# Substitutions in a minibinder against a DUF416 family protein

The target is a DUF416 family protein from Alteromonadaceae. The surface covered by the binder combines an exposed strand edge with largely hydrophobic patches on neighbouring helices and loops. All structures and binding effects described here are computed rather than measured.

Target sequence: MLTPCDIDRLAQLSSKQQSLYCLALCQRMAPNYLLFCQAVELEHDSDFNKLLSLFWESALHPKTKINFSAQRERFDSLIPDPQSYDMYGVYPALDCCVVVECLFNALLEPTGQEAEQASQTSLASVLSLLELQFGEQTEQEILAQDLVIQELAFQSELLDLIEQLELGKASMQALKTLAANQGVSNLGICLEDNA

Starting binder, 80 residues: MYRIVIKNLSEYIEDPEERKERLEELFEELKESDDPEEIEDLKNEIDKELLLFIFLNGGDPEEDIEYLRDVYREVLNDKR

This is the structural model for those sequences.
């Protein structure tokens, strides 16, 4: 069974580093959530994007005080109920929400497992889509898929950056730029053509 | 970087049967093409249409998803 690269390094991240790892992953997964909202005509996009902006504001400006416990309570209303939708897209949207919950845990009630859980959620989302697209595949065939290659490369680059991250605006801006991934999600979904 | 650009869902066919027929048309165009640039464009369009077919359908795999994926794989194999 394919696993995220370098689970031991993820487990060694500090709680601050784990929150940044989770933030980068949910930022990259955001197009999946937003596409689902569009497909089912949910007007959650403004509130979801505002939450992401608050996470980045806190990362970029450490003196800013944001009540993340209150934000977590507000986020509950943004999580789709899969029993209410007969649409596969609800699952990539939920996976994004799971990573947001990992981020809240790392900020509010850290256990040391948040980055690993977020990492596994992102990869599992890719593998689930590929199983629908191509059926069962050997490990060699899975590792040759573009989405898997991109997922593993992204998480490796993210982990390298976070381990060497020096706190400051330039470092956080580099992280934010990496996390945006030119608007392309872990599933290859891009809602804007940013040439 | 592999990506699928989706700007506006209202531009896509809402009827699953019509989406399936669109994919079948794209598969035939891919099968008949010898132009490398056209082949790449068709693969990109097929990937987008197939992703949307999966994304917009129900939570369980359906017989149609299996059918479409098998046809696509066979066409791609013939192009190798």
């Amino acid at each position: 069974m394919l696993t995220p690269c370098d689970i031991d390094r993820l487990a060694q991240l500090s709680s601050k580093q784990q929150s940044l790892y989770c933030l980068a992953l949910c930022q990259r997964m955001a197009p999946n959530y937003l596409l689902f909202c569009q497909a089912v005509e949910l007007e959650h996009d403004s509130d979801f994007n505002k939450l992401l902006s608050l996470f980045w504001e806190s990362a970029l400006h450490p003196k800013t005080k944001i009540n993340f416990s209150a934000q977590r309570e507000r986020f509950d209303s943004l999580i789709p109920d899969p029993q209410s939708y007969d649409m596969y897209g609800v699952y990539p949207a939920l996976d994004c929400c799971v990573v947001v919950e990992c981020l809240f845990n790392a900020l509010l009630e850290p256990t040391g497992q948040e980055a690993e859980q977020a990492s596994q959620t992102s990869l599992a989302s890719v593998l689930s889509l590929l199983e629908l697209q191509f059926g069962e595949q050997t490990e060699q065939e899975i590792l040759a898929q573009d989405l898997v290659i991109q997922e593993l490369a992204f998480q490796s680059e993210l982990l390298d950056l976070i381990e060497q991250l020096e706190l400051g605006k330039a470092s956080m801006q580099a992280l934010k730029t990496l996390a945006a991934n030119q608007g392309v999600s872990n599933l290859g979904i891009c809602l804007e053509d940013n040439a | 970087m592999y990506r699928i650009v989706i700007k506006n869902l209202s531009e896509y066919i809402e009827d699953p049967e019509e989406r399936k027929e669109r994919l079948e048309e794209l598969f035939e165009e891919l099968k008949e093409s010898d132009d490398p640039e056209e082949i790449e464009d068709l693969k990109n369009e097929i990937d987008k249409e197939l992703l949307l077919f999966i994304f917009l359908n129900g939570g369980d795999p359906e017989e149609d998803i299996e059918y479409l994926r098998d046809v696509y794989r066979e066409v791609l194999n013939d192009k190798r």

Substitutions always refer to the binder, and each design is built on, and compared with, the best design so far.

## The helical faces and the strand edge

The first design carries p.Leu51Phe + p.Gly59Leu. Binder Leu51, in helix 3, rests against target Leu129 and Ile189, while Gly59, in the following loop, grazes target Asp86. For binding to the target, the pair is predicted to be neutral and is not kept. Phe51 adds target Leu35 and Leu59 reaches target Leu132, but binder Ile54 and Phe55 each give up a hydrophobic contact, which may cancel the gains.

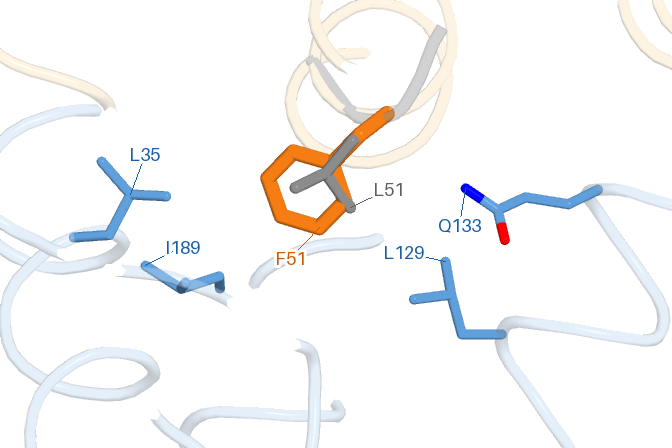
Close-up of p.Leu51Phe with target Leu35, Leu129, Gln133 and Ile189, showing the old side chain in gray, the new one in orange and target residues in blue. Here and below, any dashes link polar atoms that lie close in one sampled model; the text goes by what most predictions agree on, which may be fewer bonds.

In p.Leu9His + p.Arg69Lys, the original Leu9 of helix 1 covers target Leu35, Gln38 and Ala39. Arg69, in helix 4, hydrogen-bonds to the backbone of target Glu131 and Leu132 and lies along Gln133 to Gly135. This pair weakens predicted affinity and is dropped. His9 only brushes target Gln38, and Lys69 loses target Glu131 and Gly135. Histidine may be too polar for its patch, and lysine lacks arginine's broad array of hydrogen-bond donors.

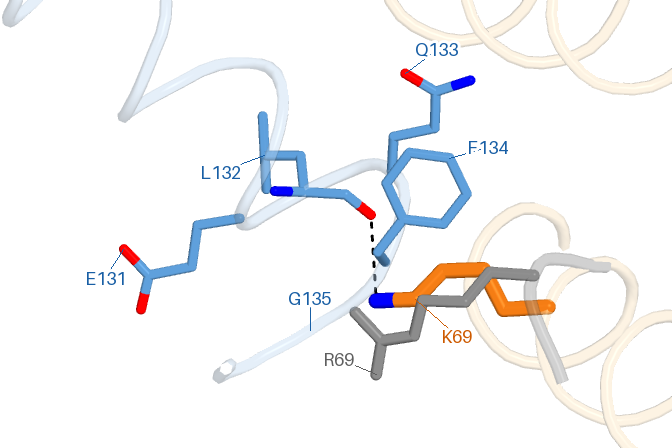
Close-up of p.Arg69Lys with target Glu131 to Gly135.

The substitutions p.Arg3Ile + p.Ile6Leu replace Arg3, which touches target Val184, and Ile6, a strand residue that meets target Leu35 and pairs its backbone with Cys190. With these included, the binder is expected to track the best design so far closely, and neither is retained. Both new residues repeat the old contacts, suggesting that a similar stretch of hydrocarbon suffices at each site.

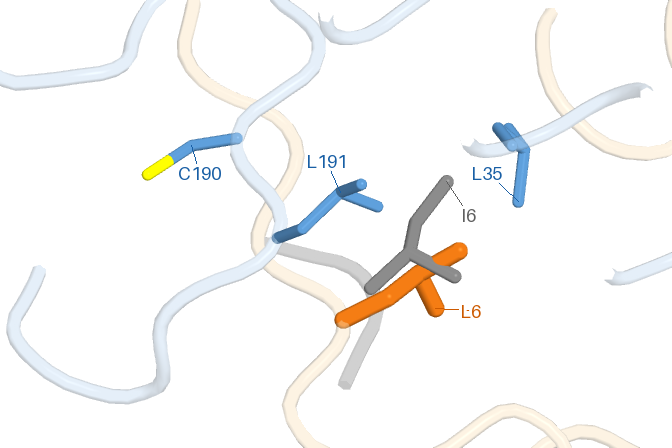
Close-up of p.Ile6Leu with target Leu35, Cys190 and Leu191.

With p.Met1Val + p.Lys7Val, the design alters Met1, which lies on target Asn181 and Val184, and Lys7, which contacts target Asp193. Judged against the best design so far, the pair confers essentially no change in modelled binding and is set aside. Val7, a good strand former, pairs with the backbone of target Cys190 and Glu192 and touches Leu35. Val1, however, loses methionine's partners and binder Tyr2 leaves target Asp146 and Leu147, so contacts seem traded rather than added.

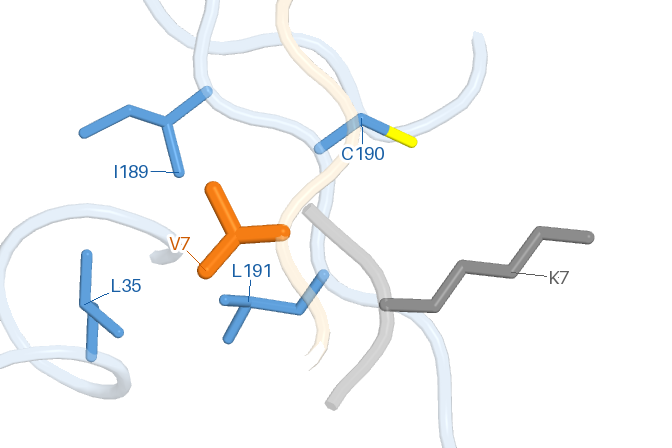
Close-up of p.Lys7Val with target Leu35 and Ile189 to Leu191, the old binder superimposed on the new pose.

## Around the end of helix 3

The design p.Arg3Tyr + p.Leu56Trp changes Arg3, beside target Val184, and Leu56, which leans on target Met87. For this variant, predicted binding deteriorates, and it is discarded. Tyr3 adds target Gly188, while Trp56 moves to target Ala39. Binder Ile54 and Phe55 lose target Leu129 and Ile189, respectively, so the bulky indole may disturb the seating of helix 3.

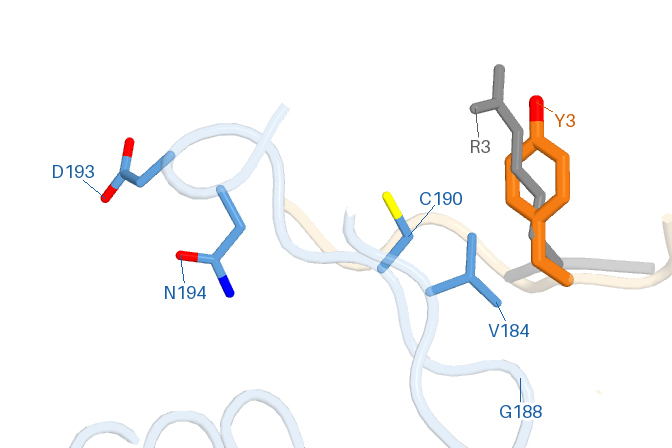
Close-up of p.Arg3Tyr with target Val184, Gly188, Cys190, Asp193 and Asn194.

In p.Lys7Val + p.Leu56Ala, the residues replaced are again those touching target Asp193 and Met87. For binding to the target, this combination is predicted to be detrimental and is not kept. The pose shifts, Val7 pairs with the target strand as before, and Ala56 makes only glancing contact with target Asp86 and Met87. Since Val7 also appears in a neutral design, the shortened side chain at 56 is the likelier cause.

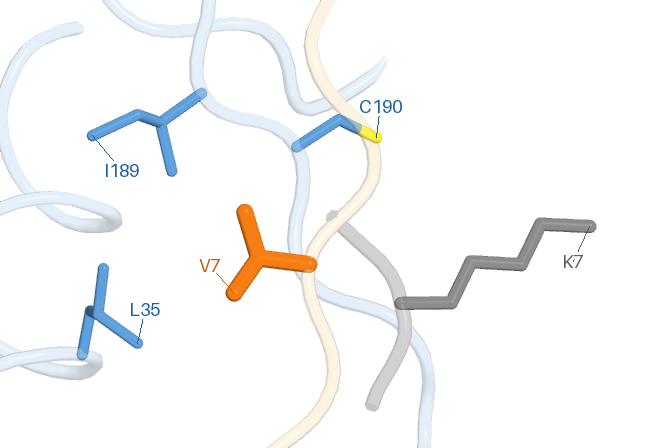
Close-up of p.Lys7Val with target Leu35, Ile189 and Cys190, the old binder overlaid on the new pose.

The pair p.Ile54Tyr + p.Phe55Leu alters the middle of the interface. Binder Ile54 sits among target Tyr88, Leu129, Leu132 and Gln133. Phe55 touches target Leu35, Phe36, Gly89, Pro92 and Ile189, and forms a backbone hydrogen bond with Gly89. The pair lowers computed affinity and is dropped. Tyr54 retains only target Leu132 and Gln133, and Leu55 meets only target Tyr88 and Gly89. Tyrosine may be too large for its site, and leucine too short to reach Pro92.

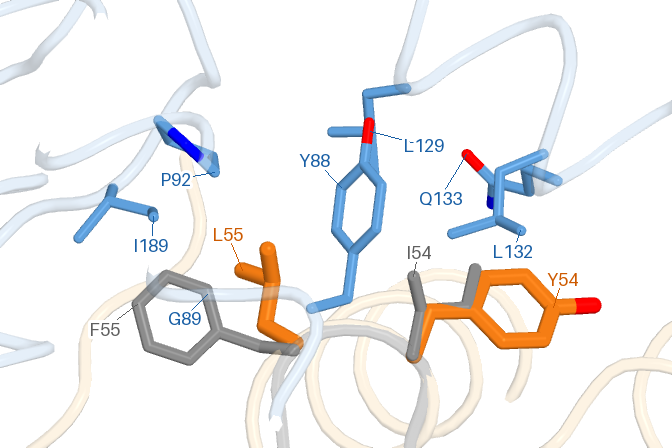
Close-up of p.Ile54Tyr + p.Phe55Leu with target Tyr88, Gly89, Pro92, Leu129, Leu132, Gln133 and Ile189.

The design p.Ile4Val + p.Phe55Met changes the same phenylalanine together with Ile4, whose backbone pairs with target Gly188 and Cys190. With both included, the binder is expected to outbind the best design so far, and both are carried forward. Val4 preserves the strand pairing. Met55 gives up target Leu35, Phe36 and Ile189, but keeps Gly89 and Pro92 and reaches Leu187. Binder Ile6 gains target Leu191, and Asp47 gains a hydrogen bond to target Gln133. A long, flexible side chain may let the binder settle more comfortably, although neither substitution is tested alone.

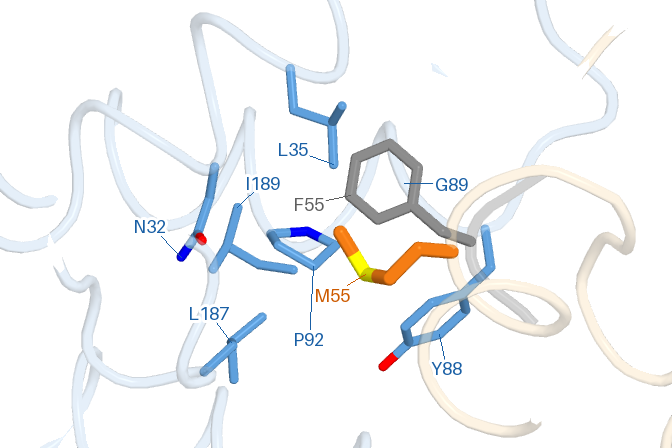
Close-up of p.Phe55Met with target Asn32, Leu35, Tyr88, Gly89, Pro92, Leu187 and Ile189.

## The paired strand

In p.Ile6Tyr + p.Ile54Leu, the original Ile6 touches target Leu35 and Leu191 while pairing with Cys190, and Ile54 occupies its site between target Tyr88 and the Leu129 helix. Judged against the best design so far, the pair confers greatly diminished binding in the model and is discarded. Tyr6 has no stable contact, even through its backbone, and Leu54 loses target Tyr88. Leucine is tolerated at 6 in an earlier design, so the larger ring may be prying the strands apart.

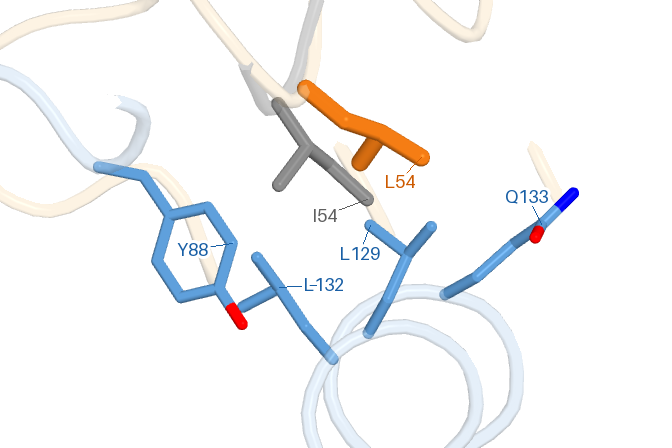
Close-up of p.Ile54Leu with target Tyr88, Leu129, Leu132 and Gln133.

The substitutions p.Val4Asp + p.Tyr72Arg replace Val4, paired with target Gly188 and Cys190, and Tyr72 of helix 4, which lies against target Phe134. For this variant, predicted binding deteriorates sharply, and it is not kept. Arg72 still meets target Phe134, but Asp4 loses the backbone pairing, and binder Met1 and Tyr2 shed contacts too. Aspartate forms strands poorly and is costly to bury, making it the more probable cause.

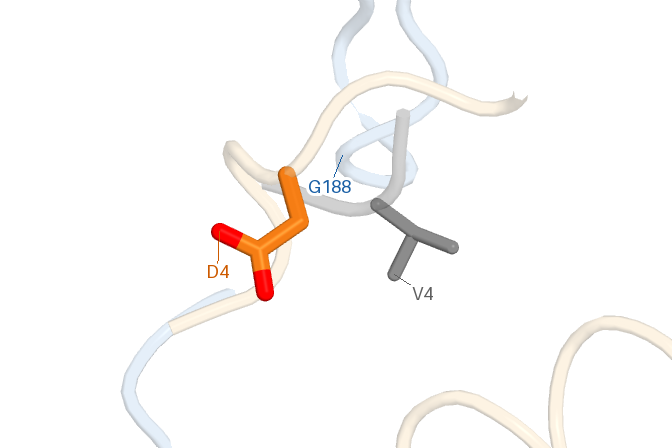
Close-up of p.Val4Asp with target Gly188.

## The flanking helices and loop

The design p.Gly58Leu + p.Ile65Glu changes Gly58, a loop residue hydrogen-bonded to the backbone of target Tyr88, and Ile65 of helix 4, which skims target Leu132. For binding to the target, the pair is computed to be detrimental and is dropped. Leu58 keeps the bond and adds side-chain contact with target Tyr88 and Leu132, but binder Ile54 loses that leucine, and binder Asp47 and Leu50 lose target Gln133. Glu65 finds no lasting partner. The added bulk may displace helix 3, and a charge may suit the hydrophobic surroundings poorly.

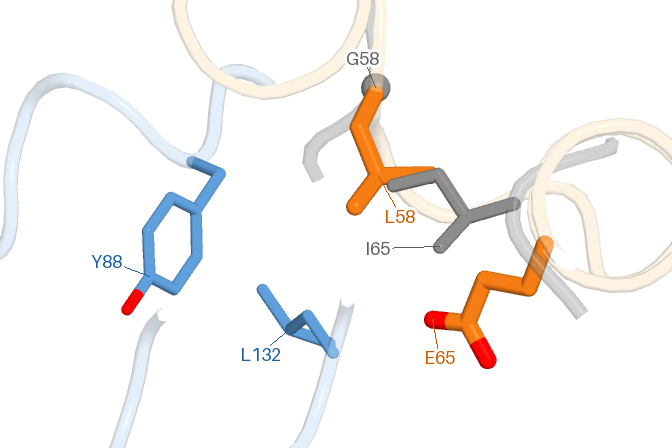
Close-up of p.Gly58Leu + p.Ile65Glu with target Tyr88 and Leu132.

In p.Ile13Val + p.Glu62Arg, the original Ile13 of helix 1 touches target Ala39, while Glu62 has no consistent contact. The pair leaves predicted affinity about as it is and is not retained. Val13 still reaches target Ala39, and Arg62 merely brushes target Leu132. Both positions seem peripheral enough to tolerate these changes.

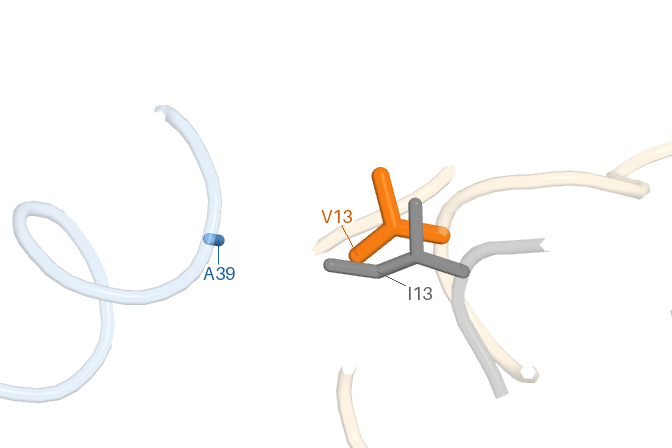
Close-up of p.Ile13Val with target Ala39.

The pair p.Leu51Met + p.Ile65Val replaces Leu51, which at this stage touches only target Leu129, and Ile65, at the fringe of target Leu132. With these included, the binder is expected to outbind the best design so far, and both are carried forward. Met51 spans target Leu129 and Ile189, while Val65 remains marginal. Methionine's reach plausibly restores a link between the target's helix and strand without an aromatic ring's bulk, though its effect cannot be separated from that of Val65.

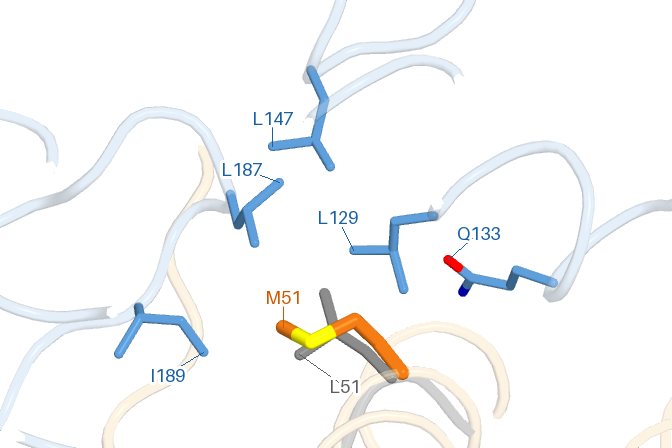
Close-up of p.Leu51Met with target Leu129, Gln133, Leu147, Leu187 and Ile189.

With p.Leu56Met + p.Arg69Thr, the design alters Leu56, now resting on target Leu35, and Arg69, which bonds to the backbone of target Leu132 and lies along Gln133 and Phe134. Judged against the best design so far, the pair confers diminished predicted binding and is discarded. Met56 moves to target Ala39, which binder Ile13 loses. Thr69 keeps only target Phe134 and appears too short to make the hydrogen bond. Either change could contribute.

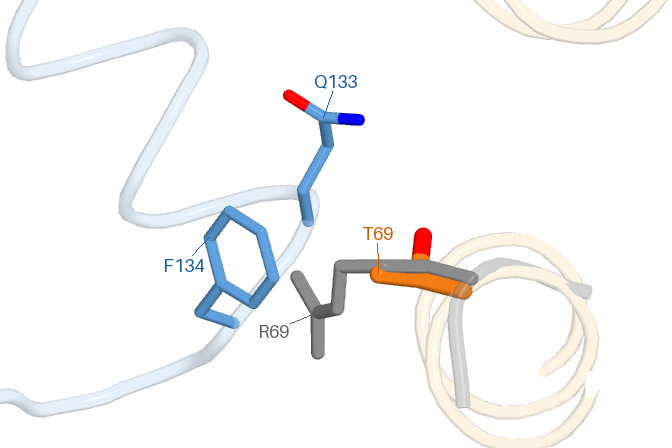
Close-up of p.Arg69Thr with target Gln133 and Phe134, the old binder superimposed on the new pose.

The design p.Leu9Asn + p.Ile54Val replaces Leu9, over target Leu35, Gln38 and Ala39, and Ile54, among target Tyr88, Leu129, Leu132 and Gln133. For this variant, modelled binding deteriorates, and it is not kept. Asn9 makes no stable contact, echoing the retreat of histidine, and Val54 falls short of target Gln133. Both changes remove hydrophobic surface, which likely loosens the fit.

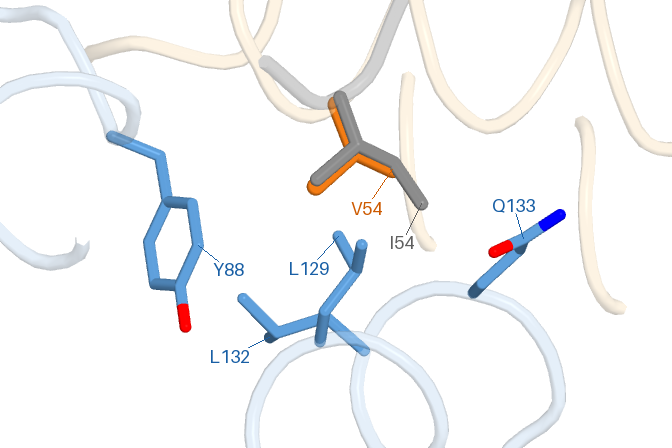
Close-up of p.Ile54Val with target Tyr88, Leu129, Leu132 and Gln133.

In p.Leu56Met + p.Glu66Arg, the original Leu56 contacts target Leu35, while Glu66 of helix 4 has no steady partner. For binding to the target, the pair is predicted to be strongly detrimental and is dropped. Met56 again trades target Leu35 for Ala39, Arg66 remains unengaged, and binder Asp60 loses its hydrogen bond to target Asp86. Methionine may fit this site poorly, but the contacts do not explain the size of the loss.

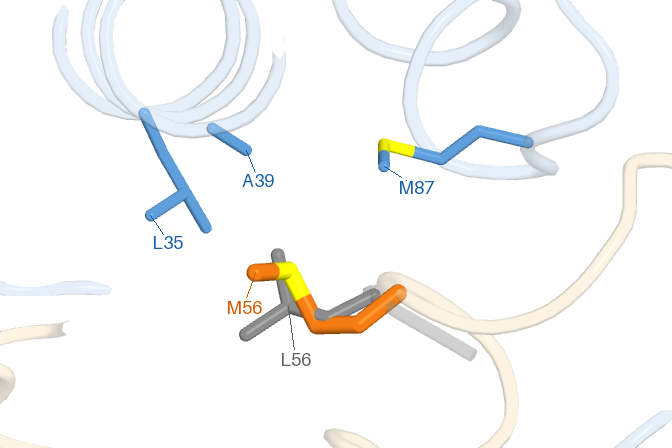
Close-up of p.Leu56Met with target Leu35, Ala39 and Met87.

## What the target asks of a binder

The best design overall carries p.Ile4Val + p.Leu51Met + p.Phe55Met + p.Ile65Val. It is predicted to bind far better than the starting binder, with a confidently modelled interface.

Final sequence: MYRVVIKNLSEYIEDPEERKERLEELFEELKESDDPEEIEDLKNEIDKELMLFIMLNGGDPEEDVEYLRDVYREVLNDKR

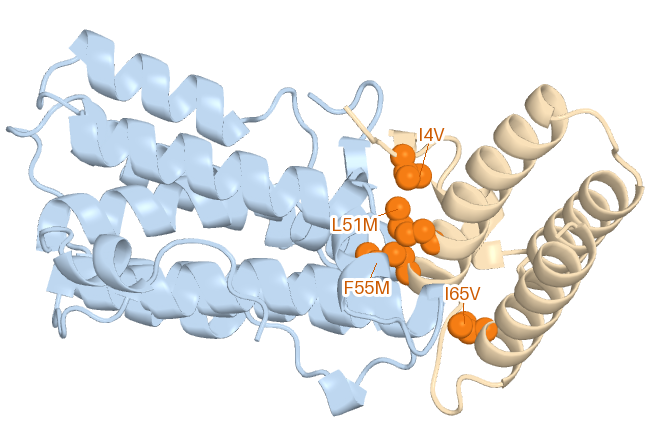
The whole final complex, with the target in pale blue, the binder in pale orange and side chains that differ from the start as orange spheres.

Because substitutions come in pairs, preferences at single positions are inferences. The predictions favor a short binder strand paired with target Gly188 and Cys190, with valine at 4 and isoleucine or leucine at 6. On helix 3, they favor methionine at 51 to bridge target Leu129 and Ile189, isoleucine at 54 between target Tyr88 and Leu132, and methionine at 55 reaching target Pro92 and Leu187. Leucines at 9 and 56 cover target Leu35, and arginine at 69 bonds to the backbone of target Leu132.

Binder positions 1, 7, 13 and 62 appear more forgiving. The predictions argue against aspartate at 4, tyrosine at 6, polar residues at 9, shorter side chains at 69, and every replacement tried at 54 and 56. They also caution against adding bulk at 58, where new contacts come with losses along helix 3.